# Side chains at the interface of a minibinder and an RNase H domain

The target was an RNase H type-1 domain-containing protein from Paenibacillus.

Target sequence: MNTTYQDKLIKQAYTVTSIRQNIINTGQISLYCDYAGFASLNKYGVACCLVHNRSISVTAKQLHNTEDFGSIYGELQAIAFSLELLAQALQQQQPKIAVIYTDCSTIDLILAKDYFADLRCQTLRDEIQQTIQELKLSRPEVTVIIRYISRHKKNNALHQMAHHAARASIR

Starting minibinder: MKEFKKLLKKYEKGTKAERVQLAIEILDLAEEIFFEMGDDELFEAIDDAEDAVEDYDNGNVSAKEVKKRLEKVVKVIEEKLKQ

Structure prediction before any mutation:
């Protein structure tokens, strides 16, 4: 990701009170995730912007799978990636709450759904739920929430950082 | 500026995959110029164009709309370079 562009988004994030509060918060880890893909190029990536205690960390990776499994699968991959990063952060931090923000507006339905036609989506969703349950058992003091956030990119620079990083990972 | 016009001309004649690739090349070039300028208007134009490319690839936006947003990026660069 271009460093100058990242610096601009960081400055923009601090101009919005609710977003600034998430950055400085010591009791909450906030993870903004996104997925990017160009099916015509068979390239896909995920990214996460993790903020806590005045620290902003952007991590992205290219996905190796060559099939287009649809946008729901991509959103689930981004959430799973964020849970990996959260598990790493919890080794060094003790927040009261961790919130994973996704722009998937149907995320609550997807997490509650009994059955998926695509077995890969079902497997990945089940793995996400299992990981959350494992975190609840090992860190009962930490509440883990997955929450929808609007796709209005100009109003959420942290989500924009994740979105741009996911795109950059597949160029 | 010649490189942007050359790429946009190729974009008009491309298949879907060629259009996505060429749009990414245009935006990569624009981002290189932005690194030196640090301009908010250019940031916004690039981001809007990247959104359109993704939407085009998903079938939600036309090739014409992507071209319009790519042309906006080039226009903003031209205006800033005159200063």
């Amino acid at each position: 990701m271009n460093t100058t562009y990242q610096d601009k988004l960081i400055k923009q994030a601090y101009t919005v009170t609710s977003i600034r509060q998430n950055i400085i918060n010591t009791g909450q880890i906030s993870l903004y995730c996104d997925y990017a893909g160009f099916a015509s190029l068979n390239k896909y990536g995920v990214a996460c912007c993790l903020v806590h205690n005045r620290s902003i960390s952007v991590t992205a990776k290219q996905l190796h799978n060559t099939e287009d499994f649809g946008s729901i699968y991509g959103e689930l991959q981004a959430i799973a990636f964020s849970l990996e990063l959260l598990a790493q952060a919890l080794q060094q931090q003790q927040p009261k709450i961790a919130v994973i923000y996704t722009d998937c507006s149907t995320i609550d339905l997807i997490l509650a759904k009994d059955y998926f036609a695509d077995l890969r989506c079902q497997t990945l969703r089940d793995e996400i739920q299992q990981t959350i349950q494992e975190l609840k058992l090992s860190r009962p003091e930490v509440t883990v929430i997955i929450r929808y956030i609007s796709r209005h990119k100009k109003n959420n620079a942290l989500h924009q950082m994740a979105h741009h990083a996911a795109r950059a990972s597949i160029r | 500026m010649k490189e942007f016009k050359k790429l946009l001309k190729k974009y008009e004649k491309g298949t879907k995959a060629e259009r996505v690739q060429l749009a990414i090349e245009i935006l990569d070039l624009a981002e290189e110029i932005f690194f030196e300028m640090g301009d908010d208007e250019l940031f916004e134009a690039i981001d809007d164009a990247e959104d359109a490319v993704e939407d085009y690839d998903n079938g939600n936006v036309s090739a014409k709309e992507v071209k319009k947003r790519l042309e906006k990026v080039v226009k903003v660069i031209e205006e800033k370079l005159k200063q």

None of these binders was made or tested, so every structure and every effect on binding is a prediction.

## Helix 3 and the target's Gln160 and Arg167

Step 1, Glu50Ser, was computed to be neutral and was not kept. On the binder's helix 3, Glu50 had formed salt bridges with the target's Arg167 and Arg171 and a backbone hydrogen bond to Arg167. Uncharged serine only packed against Arg167, suggesting that this glutamate's charge contributed little.

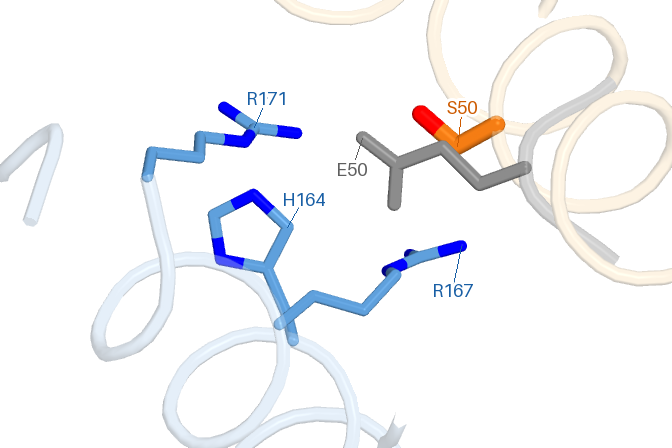
Glu50Ser beside target His164, Arg167 and Arg171, with the old side chain gray, the new one orange and target residues blue, as in all close-ups. Only one of the repeated predictions is pictured each time, with dashes for its possible hydrogen bonds; a bond that most other predictions lack is treated as absent in the text.

Step 2 combined Asp47Glu and Asp48Leu, which together were expected to make little difference. On helix 3, Asp47 had hydrogen-bonded to target Gln160, while Asp48 had no steady partner. The variant could not be placed reliably on the target, leaving the result uncertain, and the starting sequence remained the working design.

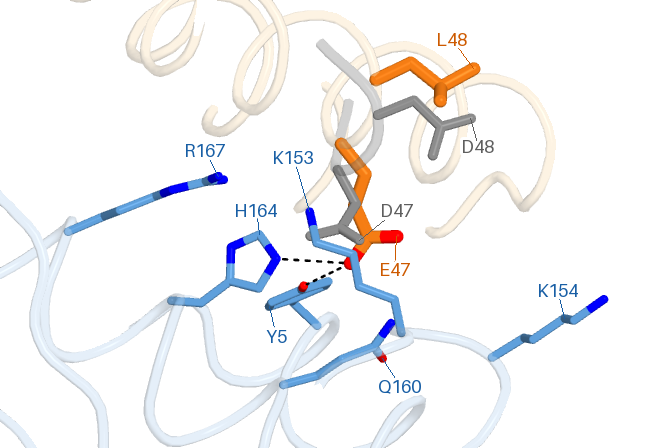
Asp47Glu and Asp48Leu near target Tyr5, Gln160 and Arg167.

## Helices 2 and 3 and the target's Phe38–Ser40 patch

Step 3 introduced Glu31Leu, Asp48Thr, Glu50Leu and Asp57Phe, a set expected to hurt binding. Glu31, on helix 2, had bonded to target His164 and Arg171. Asp57, on helix 3, had packed on target Phe38 and hydrogen-bonded to Ser40 and the backbone of Ala39 and Ser40. Hydrophobic side chains cannot make such bonds, a plausible cause, but no dependable pose emerged and no single mutation could be blamed. The set was dropped.

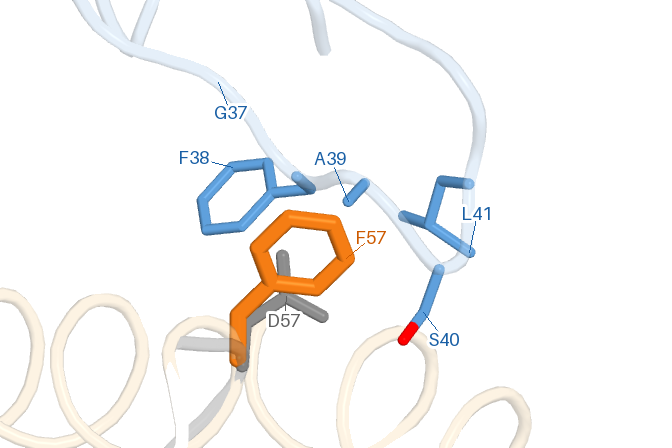
Asp57Phe, overlaid on the earlier pose, beside target Phe38, Ala39 and Ser40.

In step 4, Phe35Ile, Gly38Ser, Phe43Asp and Asp57Asn were computed to be unfavorable and were discarded. The binder's Phe35 and Phe43 had packed on target Asn2 and Tyr5, and its loop residue Gly38 had made a backbone hydrogen bond to target Lys8. Asparagine keeps aspartate's shape but loses its charge. With the pose uncertain, any of these changes could have been responsible.

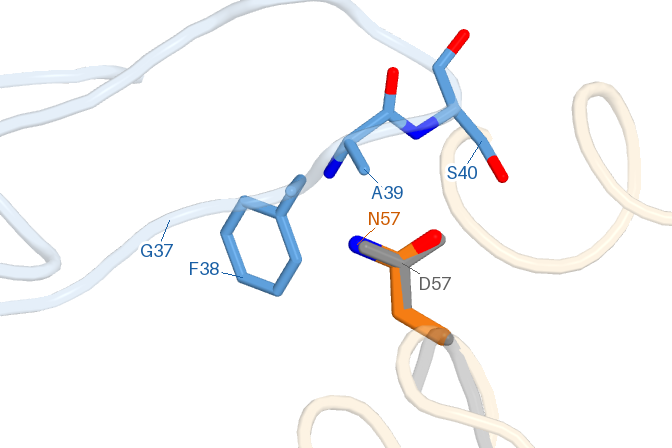
Asp57Asn, overlaid on the earlier pose, beside target Phe38, Ala39 and Ser40.

Glu54Gln and Asp57Arg, in step 5, were expected to hurt and were not adopted. Glu54, on helix 3, had hydrogen-bonded to target His163 and formed a salt bridge with Arg167. Glutamine cannot form that bridge, and arginine offers hydrogen-bond donors where aspartate offered acceptors. Either might have mattered, though the variant's position was unresolved.

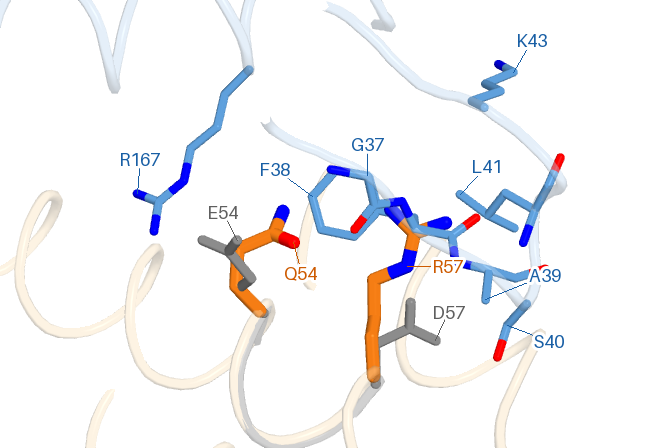
Glu54Gln and Asp57Arg, overlaid on the earlier pose, with target Phe38, Ser40 and Arg167.

Step 6 paired Ala17Asp with Phe35Pro, both on helix 2, and the computed effect was neutral. Ala17 had only grazed target Ser40 and Leu41, whereas aspartate packed against Ser40 and hydrogen-bonded to it. Proline still packed on target Asn2, but the binder's Asp51 lost its salt bridge to target Lys153. Gains and losses may have cancelled, and the working design stood.

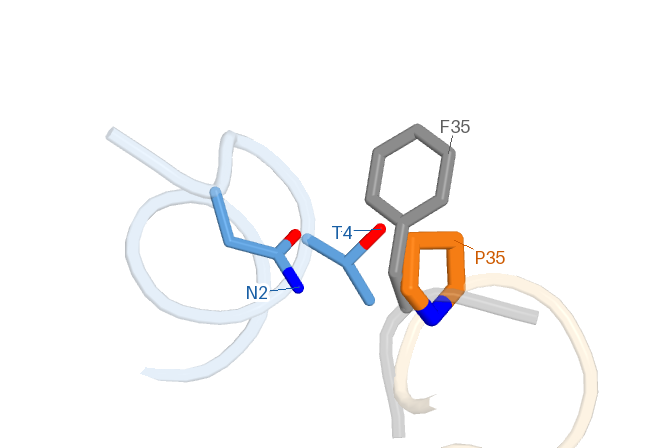
Phe35Pro beside target Asn2 and Thr4.

For step 7, Ala17Gln and Asp57Leu, the computed result was unfavorable, and both were rejected. Leucine is branched like aspartate, but its side chain cannot hydrogen-bond to target Ala39 or Ser40. That seemed the likelier problem, since Ala17 had made so little contact, although no reliable pose supported the inference.

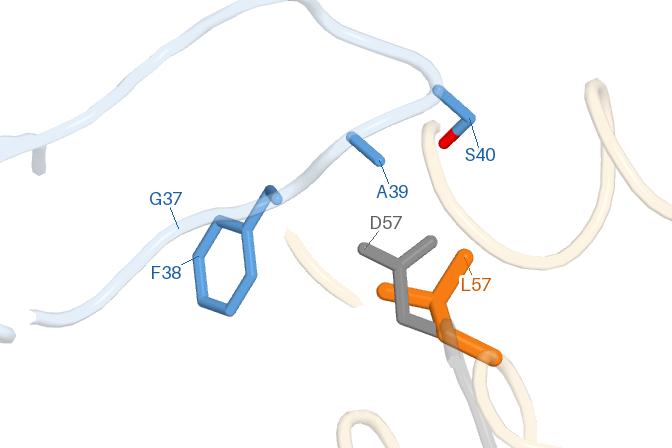
Asp57Leu beside target Phe38, Ala39 and Ser40.

## The target's N-terminal helix and the surfaces beside it

Step 8, Phe43Met on helix 3, was expected to help and entered the working design. Phenylalanine had packed on target Tyr5, while methionine just brushed Tyr5, Leu9 and Gln12. Binder Glu31 gained a salt bridge to target Arg167, as Glu50 and Asp51 lost bonds to the target's arginines. A flexible side chain may have let the helices settle better, but the contacts alone did not explain the gain.

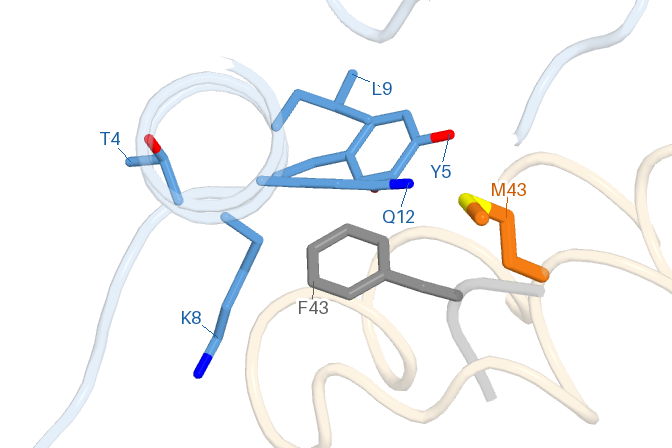
Phe43Met among target Tyr5, Lys8, Leu9 and Gln12.

Step 9 brought Ile24Tyr and Asp47Gln, computed to be strongly unfavorable. Ile24, on helix 2, had packed on target Phe38 and Arg171, and Asp47 now had a salt bridge to target Lys153 alongside its bond to Gln160. Tyrosine may have been too bulky, or the lost charge costly. Without a trustworthy pose, the cause stayed open, and neither mutation was kept.

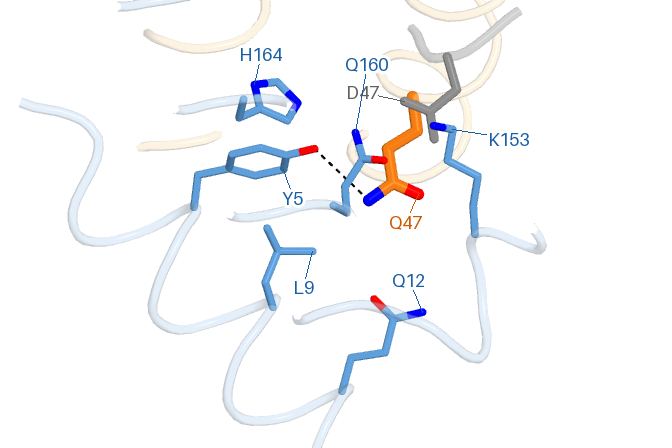
Asp47Gln near target Tyr5, Lys153 and Gln160.

Phe35Arg, in step 10, was expected neither to help nor to hurt, and was set aside. Phenylalanine had been packing on target Thr3 and Thr4, while arginine lay against Asn2. Binder Glu50 regained its salt bridge to target Arg171, but Glu31 lost its bonds to His164 and Arg167. Position 35 apparently did not need an aromatic ring.

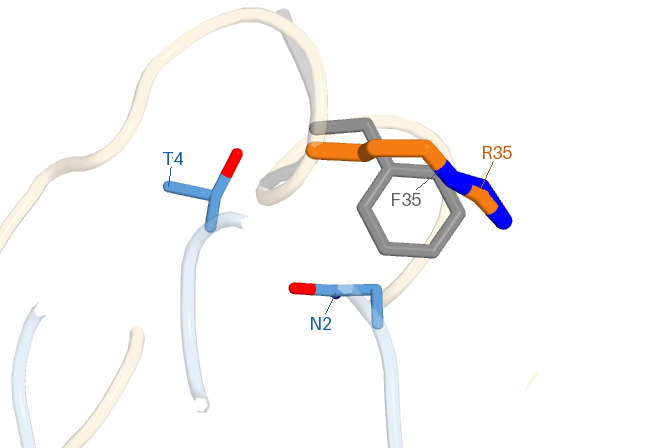
Phe35Arg beside target Asn2 and Thr4, with the old binder overlaid on the new pose.

In step 11, Glu36Ile and Asp57Glu were expected to hurt, so the working design was unchanged. Glu36, on helix 2, had no steady target contact. Glutamate at 57 preserved the charge but added a methylene, perhaps carrying the carboxylate past target Ala39 and Ser40. The complex was too uncertain to confirm this.

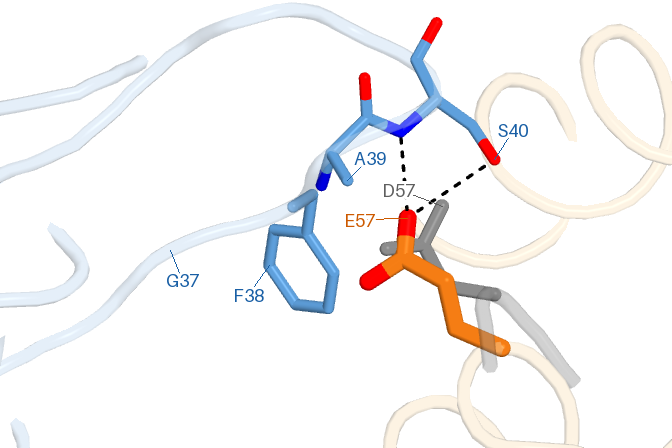
Asp57Glu beside target Phe38, Ala39 and Ser40.

Ile24Leu and Phe35Asn made up step 12. They were computed to be favorable, and both were carried forward. Leucine preserved the packing on target Phe38 and Arg171, while Asn35 traded packing for a backbone hydrogen bond to target Thr4. Binder Phe34 gained contact with target Thr4 and Lys8, and Met43 with Lys8, though Glu31 lost its bridge to Arg167. Closer seating against the target's N-terminal helix may have helped, but neither mutation was tried alone.

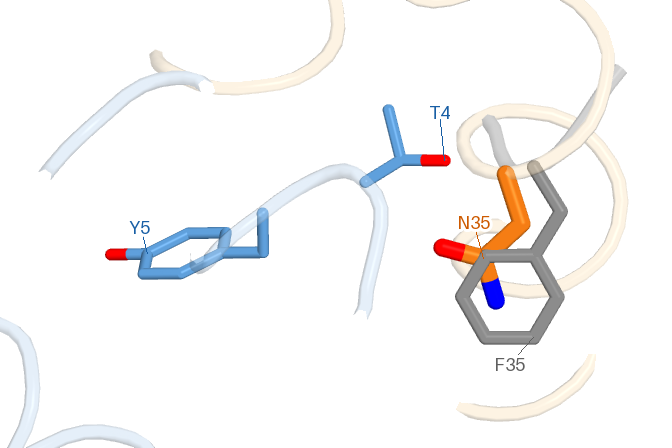
Phe35Asn beside target Thr4 and Tyr5, with the old binder overlaid on the new pose.

## Around the target's Ser40 and Arg171

Step 13 combined Lys16Leu, Phe34Asp, Asn35His and Glu50Trp, and the set was expected to hurt. Position 16 still only skimmed target Ser40, and His35 kept the backbone bond to Thr4. Trp50 packed on target Phe38, Arg167 and Arg171 but gave up the Arg171 salt bridge. Phe34 had covered target Thr4, Tyr5 and Lys8, whereas aspartate scarcely reached Asn2 and Thr4. That lost packing was one plausible cause, and the set was dropped.

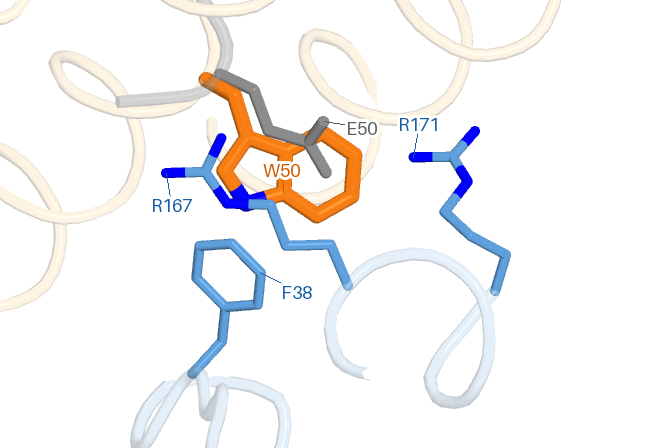
Glu50Trp among target Phe38, Arg167 and Arg171.

Step 14, Asp57Ile, was computed to be strongly unfavorable and was rejected. No credible pose remained, and here the change at 57 was isolated. Isoleucine cannot accept hydrogen bonds from target Ser40 or the neighboring backbone. Together with the earlier variants, this suggested that the site needed a short carboxylate.

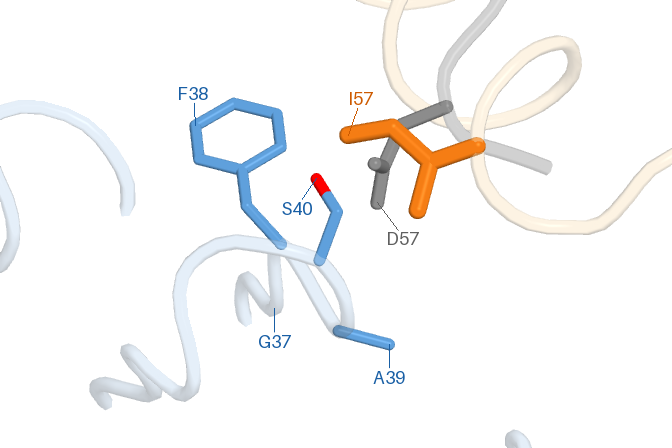
Asp57Ile beside target Phe38, Ala39 and Ser40.

Lys16Arg, Gln21His, Leu27Ile and Glu31Tyr, all on helix 2, formed step 15, which was expected to hurt. Arg16 lost the faint contact with target Ser40, His21 packed on Leu41, and Ile27 stayed marginal to Arg171. Tyr31 packed on target His164 and kept the hydrogen bond, but could not form glutamate's salt bridge with Arg171. That loss may have outweighed the added packing, and none of the mutations was kept.

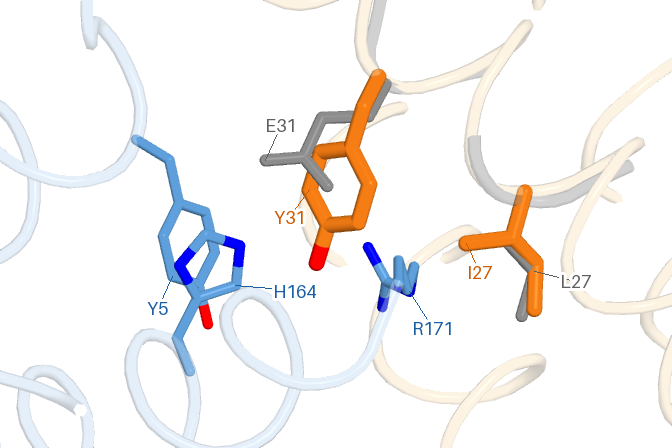
Leu27Ile and Glu31Tyr near target Tyr5, His164 and Arg171.

Step 16 introduced Asp28Ser and Asn60Lys, which were computed to be favorable and joined the working design. On helix 2, Asp28 had packed on target Arg171 and formed a salt bridge with it, while serine hardly reached it. Loop position 60 had no steady contact before or after. Binder Gln21 now packed on target Leu41, but the contacts gave no clear explanation. The Asp28 bridge appeared dispensable.

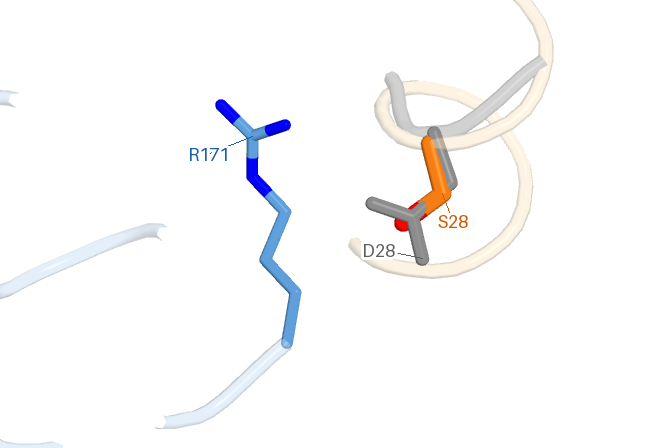
Asp28Ser beside target Arg171.

## The side chains facing target Tyr5

In step 17, Ile26Val, Phe34Tyr, Glu36Val and Asn58Lys were expected to help, and all were retained. Only position 34, on helix 2, had steady target contacts: tyrosine kept the packing on Thr4 and Tyr5 but lost Lys8. Binder Asp47 also lost its hold on target Tyr5. The contacts did not account for the gain, which may have arisen within the binder itself.

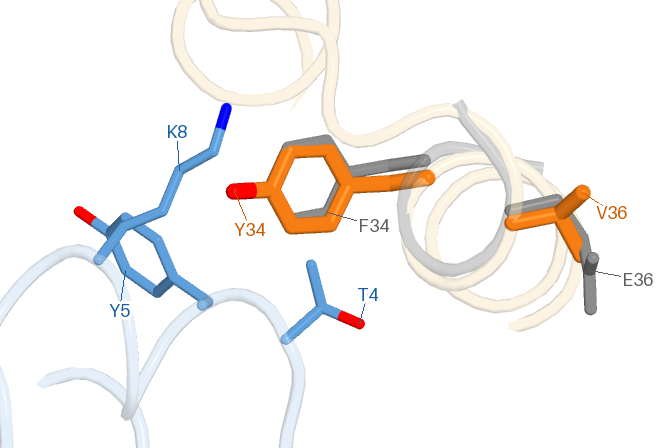
Phe34Tyr and Glu36Val near target Thr4, Tyr5 and Lys8.

Step 18, Met43Phe, was computed to be unfavorable, so methionine stayed. Methionine had packed on target Tyr5. Phenylalanine packed on both Tyr5 and Lys8, and binder Asp47 gained a salt bridge to target Arg167. As in step 8, the contacts did not explain the preference, but methionine had now been favored in both directions.

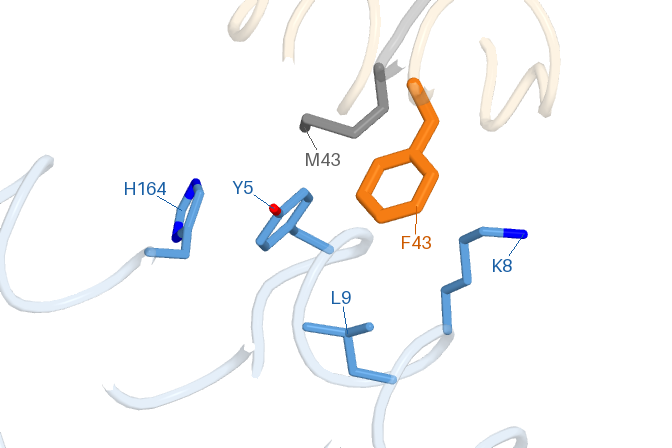
Met43Phe among target Tyr5, Lys8, Leu9 and His164.

## What the target wants from a binder

The best design came from step 17 and carried Ile24Leu, Ile26Val, Asp28Ser, Phe34Tyr, Phe35Asn, Glu36Val, Phe43Met, Asn58Lys and Asn60Lys. It was computed to be far more favorable than the start, with a confidently modelled interface.

Final sequence: MKEFKKLLKKYEKGTKAERVQLALEVLSLAEEIYNVMGDDELMEAIDDAEDAVEDYDKGKVSAKEVKKRLEKVVKVIEEKLKQ

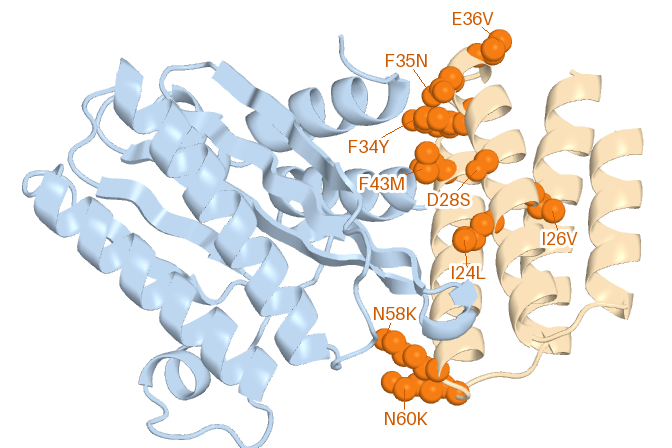
The final complex, with the target pale blue, the binder pale orange and side chains that differ from the start as orange spheres.

At the target's Phe38–Leu41 patch, the predictions favored aspartate at binder position 57, hydrogen-bonded to Ala39 and Ser40. Every variant that replaced it fared worse, although only isoleucine was tried alone. Aliphatic side chains at binder positions 20, 24 and 53 covered target Phe38, while Ala17 and Gln21 packed on Ser40 and Leu41.

Along the target's N-terminal helix, the predictions favored flexible methionine at 43 and were consistent with an aromatic residue at 34, both against Tyr5. The binder's Asn35 and Gly38 supplied backbone hydrogen bonds to target Thr4 and Lys8, and its Asp40 paired with Lys8. Position 35 tolerated varied side chains.

Facing target His164, Arg167 and Arg171, the best design kept acidic residues at 31, 50, 51 and 54. Variants that removed the charge at 31 or 54 fared worse, always alongside other mutations, whereas serine was tolerated at 28 and 50.

The predictions argued most clearly against replacing Asp57 or putting phenylalanine at 43, and more tentatively against tyrosine at 24, glutamine at 47 and aspartate at 34. Added contacts alone were a poor guide to predicted binding.